Ranking nanobody variants against an HTH DeoR-type protein

The target is an HTH DeoR-type domain-containing protein: MNRIDRLFGILTFLQSRKYVSAEKIAEKFKISVRTVYRDLKALSESGIPLSFEPNKGYFVVQGYFLPPISLSTEEANALLLTESLVYGFTDKSIQKHYSNALNKIKSILPTQQKEKAEFLTNNIKYQVPERLTQDYEHLSILQQTIAAKTIIAFSYRNNKEEHSRRQAEPIGLIFYAFGWHLIAWCHTRNEYRDFNVSRMSKIEDTHQAFKKTDHIEVGEYMPQIPVNY

The starting binder is a nanobody (VHH): QVQLQESGGGLVQAGGSLRLSCTTSGFTLDFMLASWFRQAPGEEREFVGAIVAILDDIKYADSVKGRFTISRDNAKNTFYLQMNSLKTEDTAVYYCAAGPDPGSDTLKYDYWGQGTQVTVSS

Predicted starting complex, target first:
């Protein structure tokens, strides 16, 4: 059992009982008590609120279970407000992941704060014209390949309704003129290109590393975009 | 090979203060449970307080909360019991103890000091 699996196992064990002794942890995981103390220290340093009770053992403090981060009320409310914007200005892939993340955040809120969040959700609305919706599922794979620095292959429909198959090295995403645009080094043209994401289809991660080693930052490309907001 | 030695006991008037020390050898305080106990004549040994250094956490018995403070100095391998606002019922032999498990059960502490007498006069 590697250490990460053991740390999660210890955390689960601590949460399954009110108190657990270091000796019980050592016995269950077949490790020394000294190793148990190192593991408890690692859990505490990662933000898990551990304490102890004399005569009984170690425990996780009730009402806190989402380490290593916690959110203030104001931080949680900011995420809730932006939920409507996510549905208006992102695609289905991002909407799904954002919804899942937001539900996890809601689940850790105190009961009174959950009630306030539900009230805000019901009383903060906006309307987005249908023409501005991003009716595709591309943004998540594009984010993944930008971060992984892997070559993508995709079909592209240009402004003249001509179709082509492209390979490119994606360096960033830019939102302008109410649409998402991929900035990528195009292997066909040997230059940076601005691809309208709504015109992309059949996007595949090739899992091949970038060939170009000296890419610009996407922010260096942005001055070339003739958009004024 | 692990040894604990208490010091700092003595006679003090009620309302006074006293600081006990427990010096350790043969281990470090970083990942051990360290505790103070006391025993008055004819009574069972009573838990006073404990520190678990890896959690930076300290617990006290209700009878001493707000009056007693535990601290440590890892460079000197020493932990302390600062006793303020002493009462005659605090008169006891004070022991320090170390072990792997948090608890006041004397069978679970592997190492004990010899004790130091604290006497609080009215």
């Amino acid at each position: 059992m590697n250490r990460i699996d053991r740390l999660f196992g210890i955390l689960t064990f601590l949460q399954s009982r009110k108190y657990v002794s270091a000796e019980k942890i050592a016995e269950k995981f077949k490790i020394s008590v000294r190793t148990v103390y190192r593991d408890l220290k690692a859990l505490s340093e990662s933000g898990i609120p551990l304490s102890f009770e004399p005569n009984k053992g170690y425990f996780v403090v009730q009402g806190y279970f989402l380490p290593p981060i916690s959110l203030s009320t104001e931080e949680a409310n900011a995420l809730l407000l932006t939920e409507s914007l996510v549905y208006g200005f992102t695609d289905k892939s991002i909407q799904k992941h954002y919804s899942n993340a937001l539900n996890k955040i809601k689940s850790i809120l105190p009961t009174q704060q959950k009630e306030k969040a539900e009230f805000l959700t019901n009383n903060i609305k906006y309307q987005v014209p249908e023409r501005l919706t991003q009716d595709y599922e591309h943004l998540s794979i594009l984010q993944q390949t930008i971060a992984a620095k892997t070559i993508i292959a995709f079909s592209y429909r240009n402004n003249k309704e001509e179709h082509s198959r492209r390979q490119a090295e994606p360096i960033g995403l830019i939102f302008y003129a109410f649409g998402w645009h991929l900035i990528a080094w195009c292997h066909t043209r040997n230059e940076y290109r601005d691809f309208n994401v709504s015109r992309m289809s059949k996007i595949e991660d090739t899992h091949q590393a970038f060939k170009k080693t000296d890419h610009i930052e996407v922010g260096e490309y942005m001055p070339q975009i003739p958009v004024n907001y | 090979q692990v040894q604990l030695q208490e010091s700092g006991g003595g006679l003090v008037q009620a309302g006074g203060s006293l600081r006990l020390s427990c010096t350790t050898s043969g281990f470090t305080l970083d990942f051990m449970l360290a505790s103070w106990f006391r025993q008055a004549p004819g009574e069972e040994r009573e838990f006073v307080g404990a520190i678990v250094a890896i959690l930076d956490d300290i617990k006290y018995a209700d009878s001493v909360k707000g009056r007693f403070t535990i601290s440590r100095d890892n460079a000197k391998n020493t932990f302390y019991l600062q006793m303020n606002s002493l009462k005659t019922e605090d008169t006891a032999v004070y022991y320090c103890a170390a072990g792997p498990d948090p608890g006041s059960d004397t069978l679970k502490y592997d190492y004990w000091g010899q004790g130091t007498q604290v006497t609080v006069s009215s």

The site on the target includes a helix bearing Arg34, Tyr37 and Lys41, a strand surface formed by Leu50 to Glu53 and Tyr58, and the loop at Pro54 and Asn55. Target Ala22 and Glu23 contribute the start of another helix. Numbering is sequential along each chain and follows no antibody scheme. All structures and binding outcomes here are computed rather than measured.

Step 1. The starting design is the first lead. Its substitution p.Gly103Arg replaces a CDR3 glycine that just grazes target Asn55. This form is predicted to grip the target less tightly and is set aside. No reliable pose emerges, so the arginine's contacts are unknown, but a long, charged side chain may be too much for the space beside this loop.

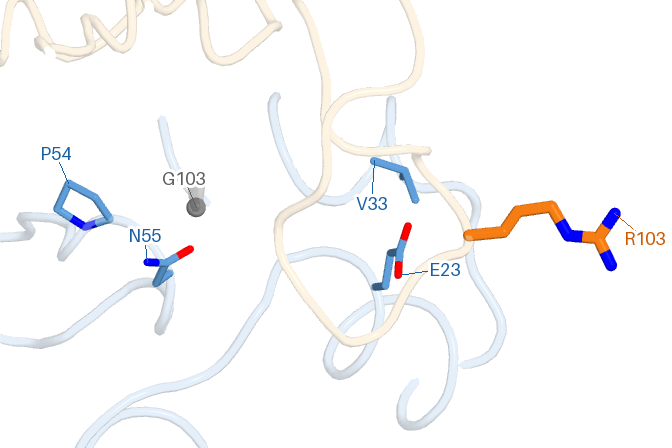
Close-up of p.Gly103Arg laid onto the earlier pose, with the old residue in gray, the new one in orange and target Glu23, Val33, Pro54 and Asn55 in blue. These views use one predicted model apiece and draw its polar contacts as dashes; some don't hold up in repeat predictions, and the text doesn't count them.

Step 2. In CDR2, p.Lys59Tyr replaces a lysine that hydrogen-bonds to target Ser51 and lies against Phe52 and Pro54. The modelled interaction is undermined, and Lys59 stays. The variant cannot be placed with confidence. A rigid ring probably cannot copy the way a flexible lysine combines packing with a polar tip.

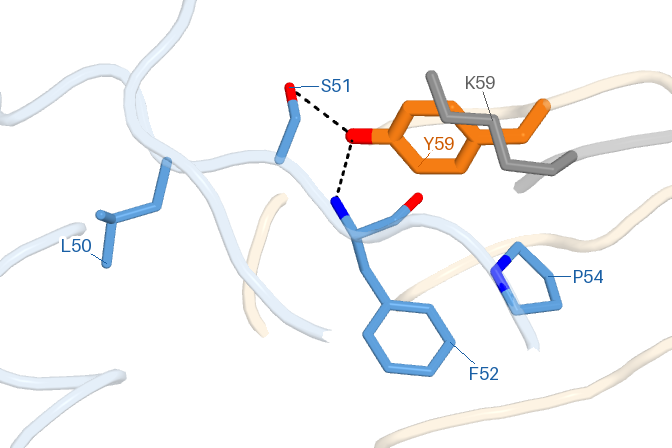
Close-up of p.Lys59Tyr with target Leu50, Ser51, Phe52 and Pro54.

Step 3. Nearby, p.Asp57Arg reverses the charge of a CDR2 residue that also hydrogen-bonds to target Ser51 and touches Phe52. Against the current lead, the variant loses on predicted affinity and is dropped. Its pose is uncertain, though arginine is plausibly too long to keep the short aspartate's bond to the strand.

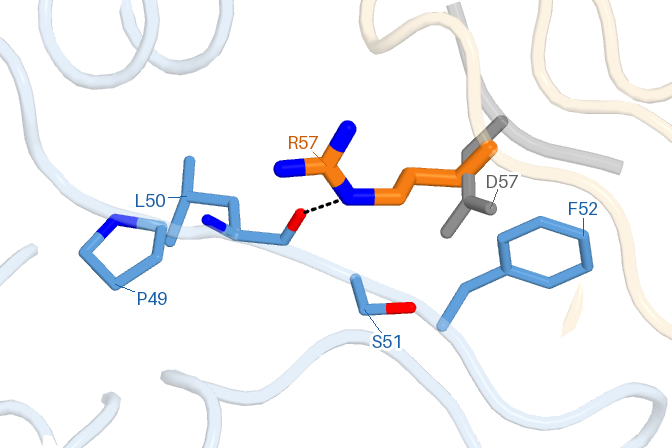
Close-up of p.Asp57Arg with target Pro49, Leu50, Ser51 and Phe52.

Step 4. In CDR1, p.Phe31Glu replaces a ring that rests on target Arg34 and Tyr37. Predicted binding improves, and the variant becomes the current lead. Glu31 still lies against Arg34 and now forms a salt bridge with it. Binder Asp30 also gains a salt bridge with target Lys41, and binder Val52 meets target Tyr58. The likely lesson is that this basic helix face is better matched by acids than by an aromatic ring.

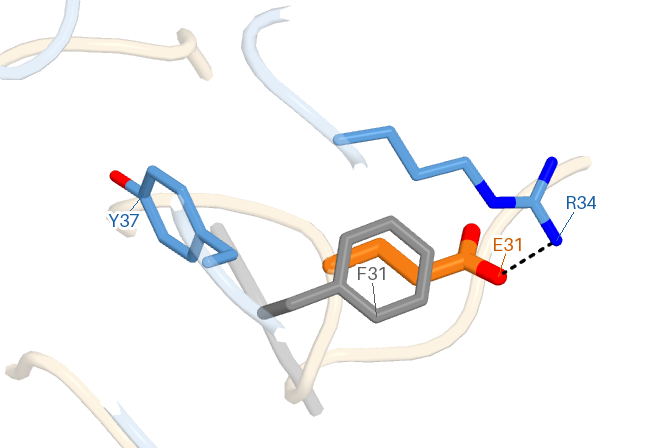
Close-up of p.Phe31Glu with target Arg34 and Tyr37.

Step 5. The substitution p.Gly103Ser alters the CDR3 glycine, which in the current lead lightly brushes target Ser21, Asn55, Lys56 and Gly57. Checked in silico, it looks like an upgrade, and it is carried forward with Glu31. Ser103 hydrogen-bonds to target Asn55, while binder Pro102 gains contact with target Pro54. A small hydroxyl side chain seems to reach a polar partner without the bulk of arginine.

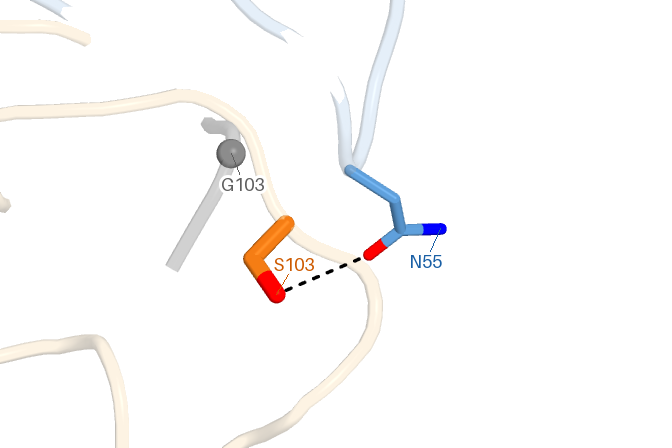
Close-up of p.Gly103Ser with target Asn55, the old binder laid onto the new pose.

Step 6. Also in CDR3, p.Gly99Leu adds a branched side chain where glycine makes only slight contact with target Tyr37. This form is expected to grip far less tightly, so Gly99 remains. There is no dependable pose to inspect. Leucine may crowd the tyrosine, or the loop may need a backbone shape that glycine adopts more easily.

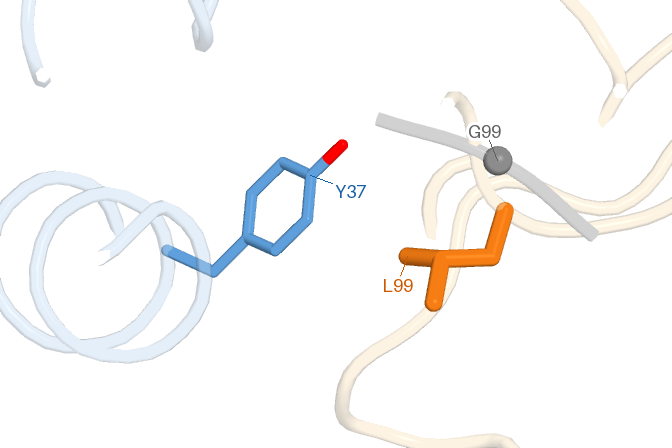
Close-up of p.Gly99Leu with target Tyr37.

Step 7. The substitution p.Asp101Leu removes a CDR3 acid that sits against target Ser21 and Ala22 and hydrogen-bonds to the backbone of Ala22 and Glu23, close to the like charge of Glu23. The computed interaction is severely undermined, and the lead is unchanged. The pose shifts, with Leu101 lying against target Tyr37 and bonding to it through the backbone. New backbone hydrogen bonds link binder Leu55 to target Ser44 and binder Pro102 to target Tyr37 and Tyr58. However, binder Glu31 stops packing against target Arg34, and binder Leu33 loses target Tyr37 and Phe52. The aspartate probably anchors the loop, since exposed backbone amides at the start of a helix suit a carboxylate.

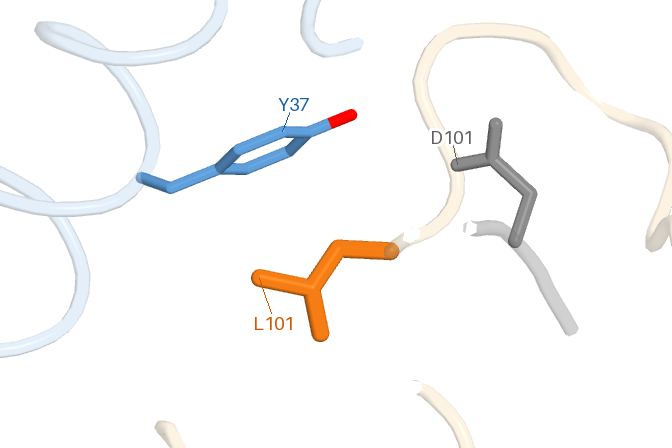
Close-up of p.Asp101Leu with target Tyr37, the old binder laid onto the new pose.

Step 8. In CDR1, p.Leu33Trp enlarges a residue that touches target Phe52 and makes a backbone hydrogen bond to Tyr37. Against the current lead, the variant loses heavily on predicted affinity and is discarded. No trustworthy pose results, but the indole is likely too large for the space beside these two target rings.

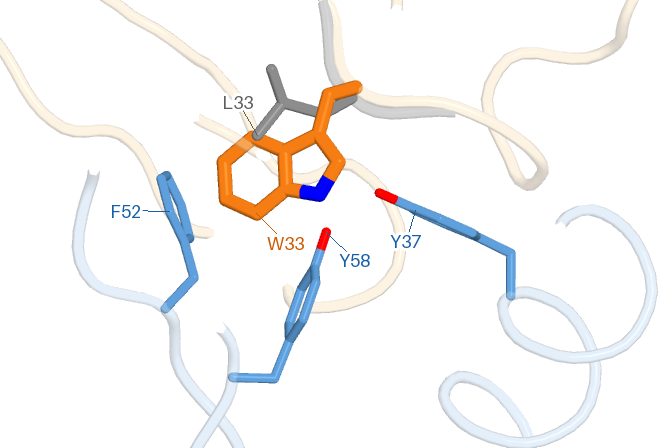
Close-up of p.Leu33Trp laid onto the earlier pose, with target Tyr37, Phe52 and Tyr58.

Step 9. With p.Leu33Tyr, a phenol ring replaces the same leucine next to target Tyr37 and Phe52. Modelled binding worsens sharply, and the lead stands. The binder's placement is again unresolved. A smaller, more polar ring does not rescue the position, which suggests that even one ring is too bulky.

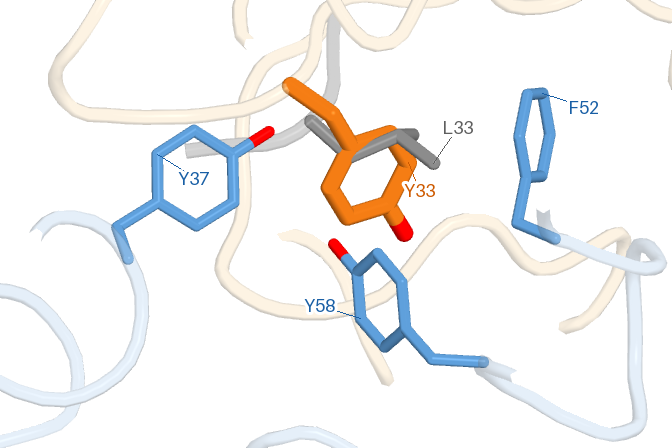
Close-up of p.Leu33Tyr with target Tyr37, Phe52 and Tyr58.

Step 10. The substitution p.Leu33Ala puts a methyl group in place of the side chain that meets target Phe52. In silico, this looks like a large upgrade, and it joins Glu31 and Ser103 in the current lead. Ala33 keeps the backbone bond to target Tyr37 but no longer reaches Phe52, and binder Pro102 loses its packing with target Pro54 and Tyr58. These losses do not explain the gain. Relief of crowding is a reasonable inference that also fits both aromatic variants.

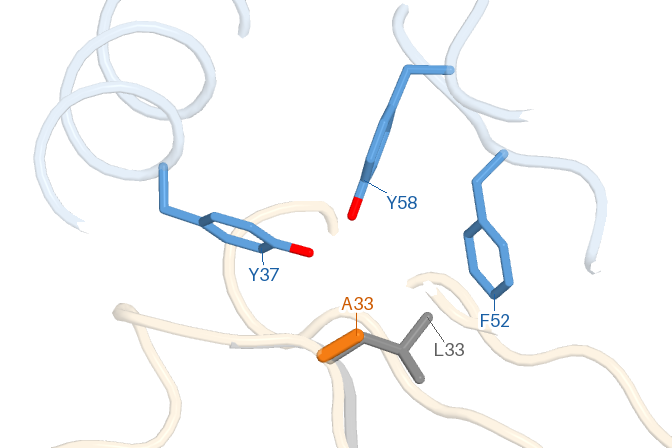
Close-up of p.Leu33Ala with target Tyr37, Phe52 and Tyr58.

Step 11. In CDR3, p.Asp101Val replaces the aspartate, still bonded to the backbone of target Ala22 and Glu23, with a nonpolar residue of similar size. This form is predicted to grip much less tightly and is not kept. Val101 rests against Glu23 without those hydrogen bonds. Removing the like charge apparently cannot make up for losing them.

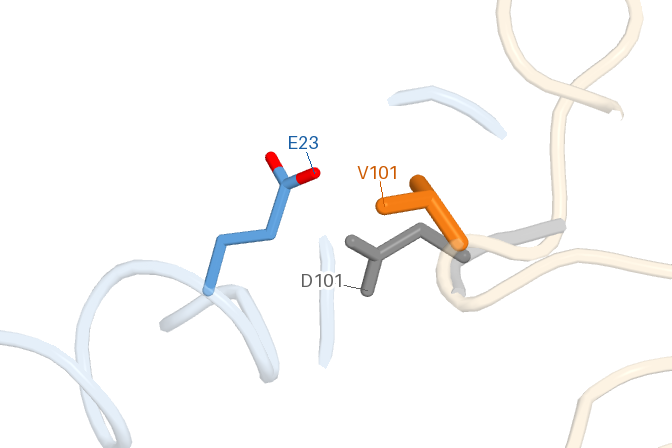
Close-up of p.Asp101Val with target Glu23, the old binder laid onto the new pose.

Step 12. Here p.Asp101Leu is applied to the lead carrying Ala33, where the aspartate contacts target Ser21, Ala22 and Glu23 as before. The predicted interaction is again badly undermined, and Asp101 stays. Leu101 now lies against target Gly57 and Tyr58, and binder Pro100 gains a backbone bond to Tyr58. Binder Phe47 leaves target Pro54, binder Ala50 leaves target Phe52, and binder Lys59 loses its bond to the Phe52 backbone. Losing the anchor seems to disturb contacts well beyond CDR3.

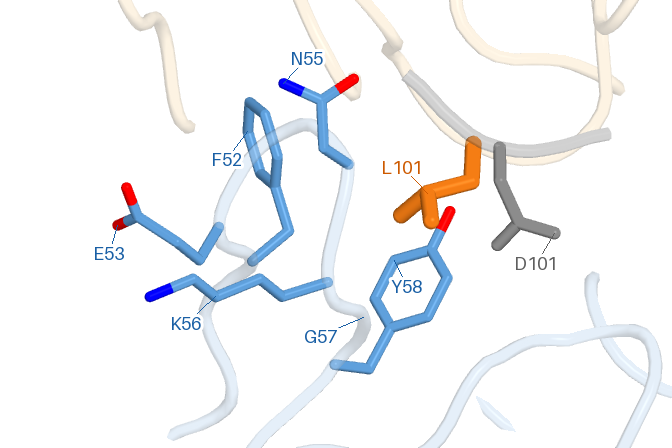
Close-up of p.Asp101Leu with target Phe52, Glu53 and Asn55 to Tyr58, the old binder laid onto the new pose.

Step 13. The substitution p.Asp101Ala trims away the carboxylate that bonds to target Ala22 and Glu23. Against the current lead, the variant loses by a wide margin on computed affinity and is dropped. Ala101 only skims target Glu23 and Tyr37. Because small, medium and large nonpolar residues all fare poorly, the missing carboxylate is a likelier cause than size.

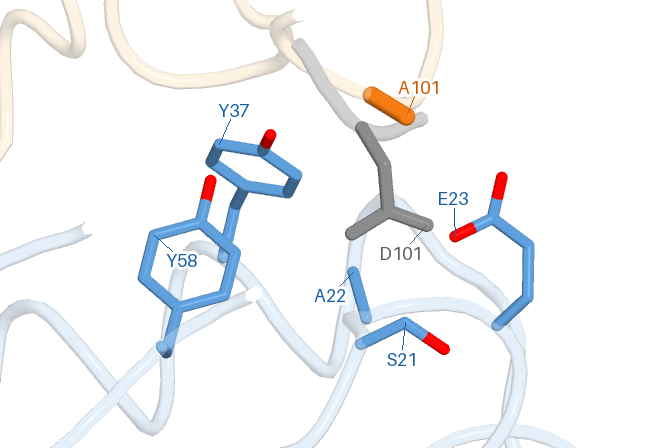
Close-up of p.Asp101Ala with target Ser21, Ala22, Glu23, Tyr37 and Tyr58.

Step 14. In CDR2, p.Ile58Val shortens a residue in marginal contact with target Phe52. Predicted binding holds at about the same level, and the lead retains Ile58. Val58 is just as peripheral, which probably explains why one carbon makes so little difference.

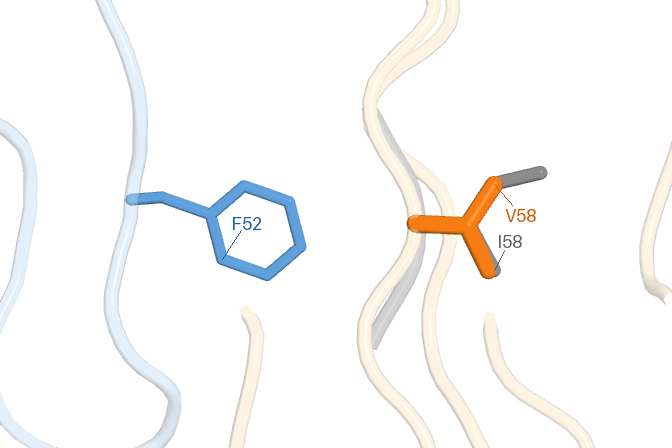
Close-up of p.Ile58Val with target Phe52.

The best design overall combines p.Phe31Glu, p.Leu33Ala and p.Gly103Ser. It ranks far above the start in predicted binding, and its interface is modelled with confidence.

Its sequence is: QVQLQESGGGLVQAGGSLRLSCTTSGFTLDEMAASWFRQAPGEEREFVGAIVAILDDIKYADSVKGRFTISRDNAKNTFYLQMNSLKTEDTAVYYCAAGPDPSSDTLKYDYWGQGTQVTVSS

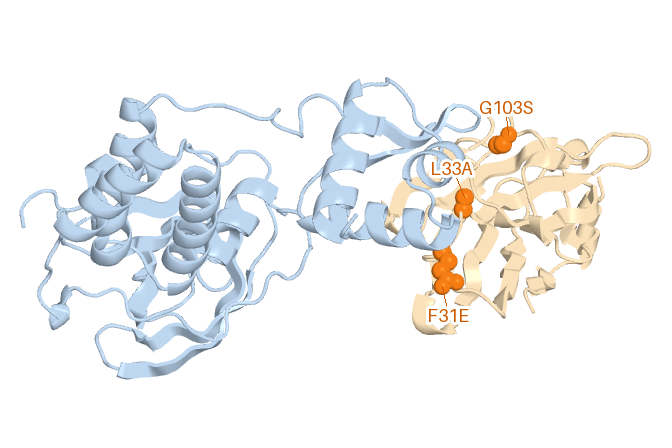
The whole final complex, with the target in pale blue, the binder in pale orange and the side chains that differ from the start as orange spheres.

The predictions favor a binder that meets each part of this site with different chemistry. Acids at binder positions 30 and 31 pair with target Lys41 and Arg34, and Asp101 holds the target backbone at Ala22 and Glu23. A small polar residue at 103 joins binder Ser104 and the Pro102 backbone in bonding to target Asn55. On the target strand, binder Asp57 and Lys59 bond to Ser51, while nonpolar binder residues Phe47, Ala50, Val52 and Leu55 cover the surface around Phe52. Target Tyr37 meets binder Ile54 and the backbones of Ala33 and Pro100, and small residues are preferred close to it: alanine at 33 and glycine at 99. The predictions disfavor bulk at those two positions, nonpolar replacements at 101, arginine at 57 or 103, and tyrosine at 59.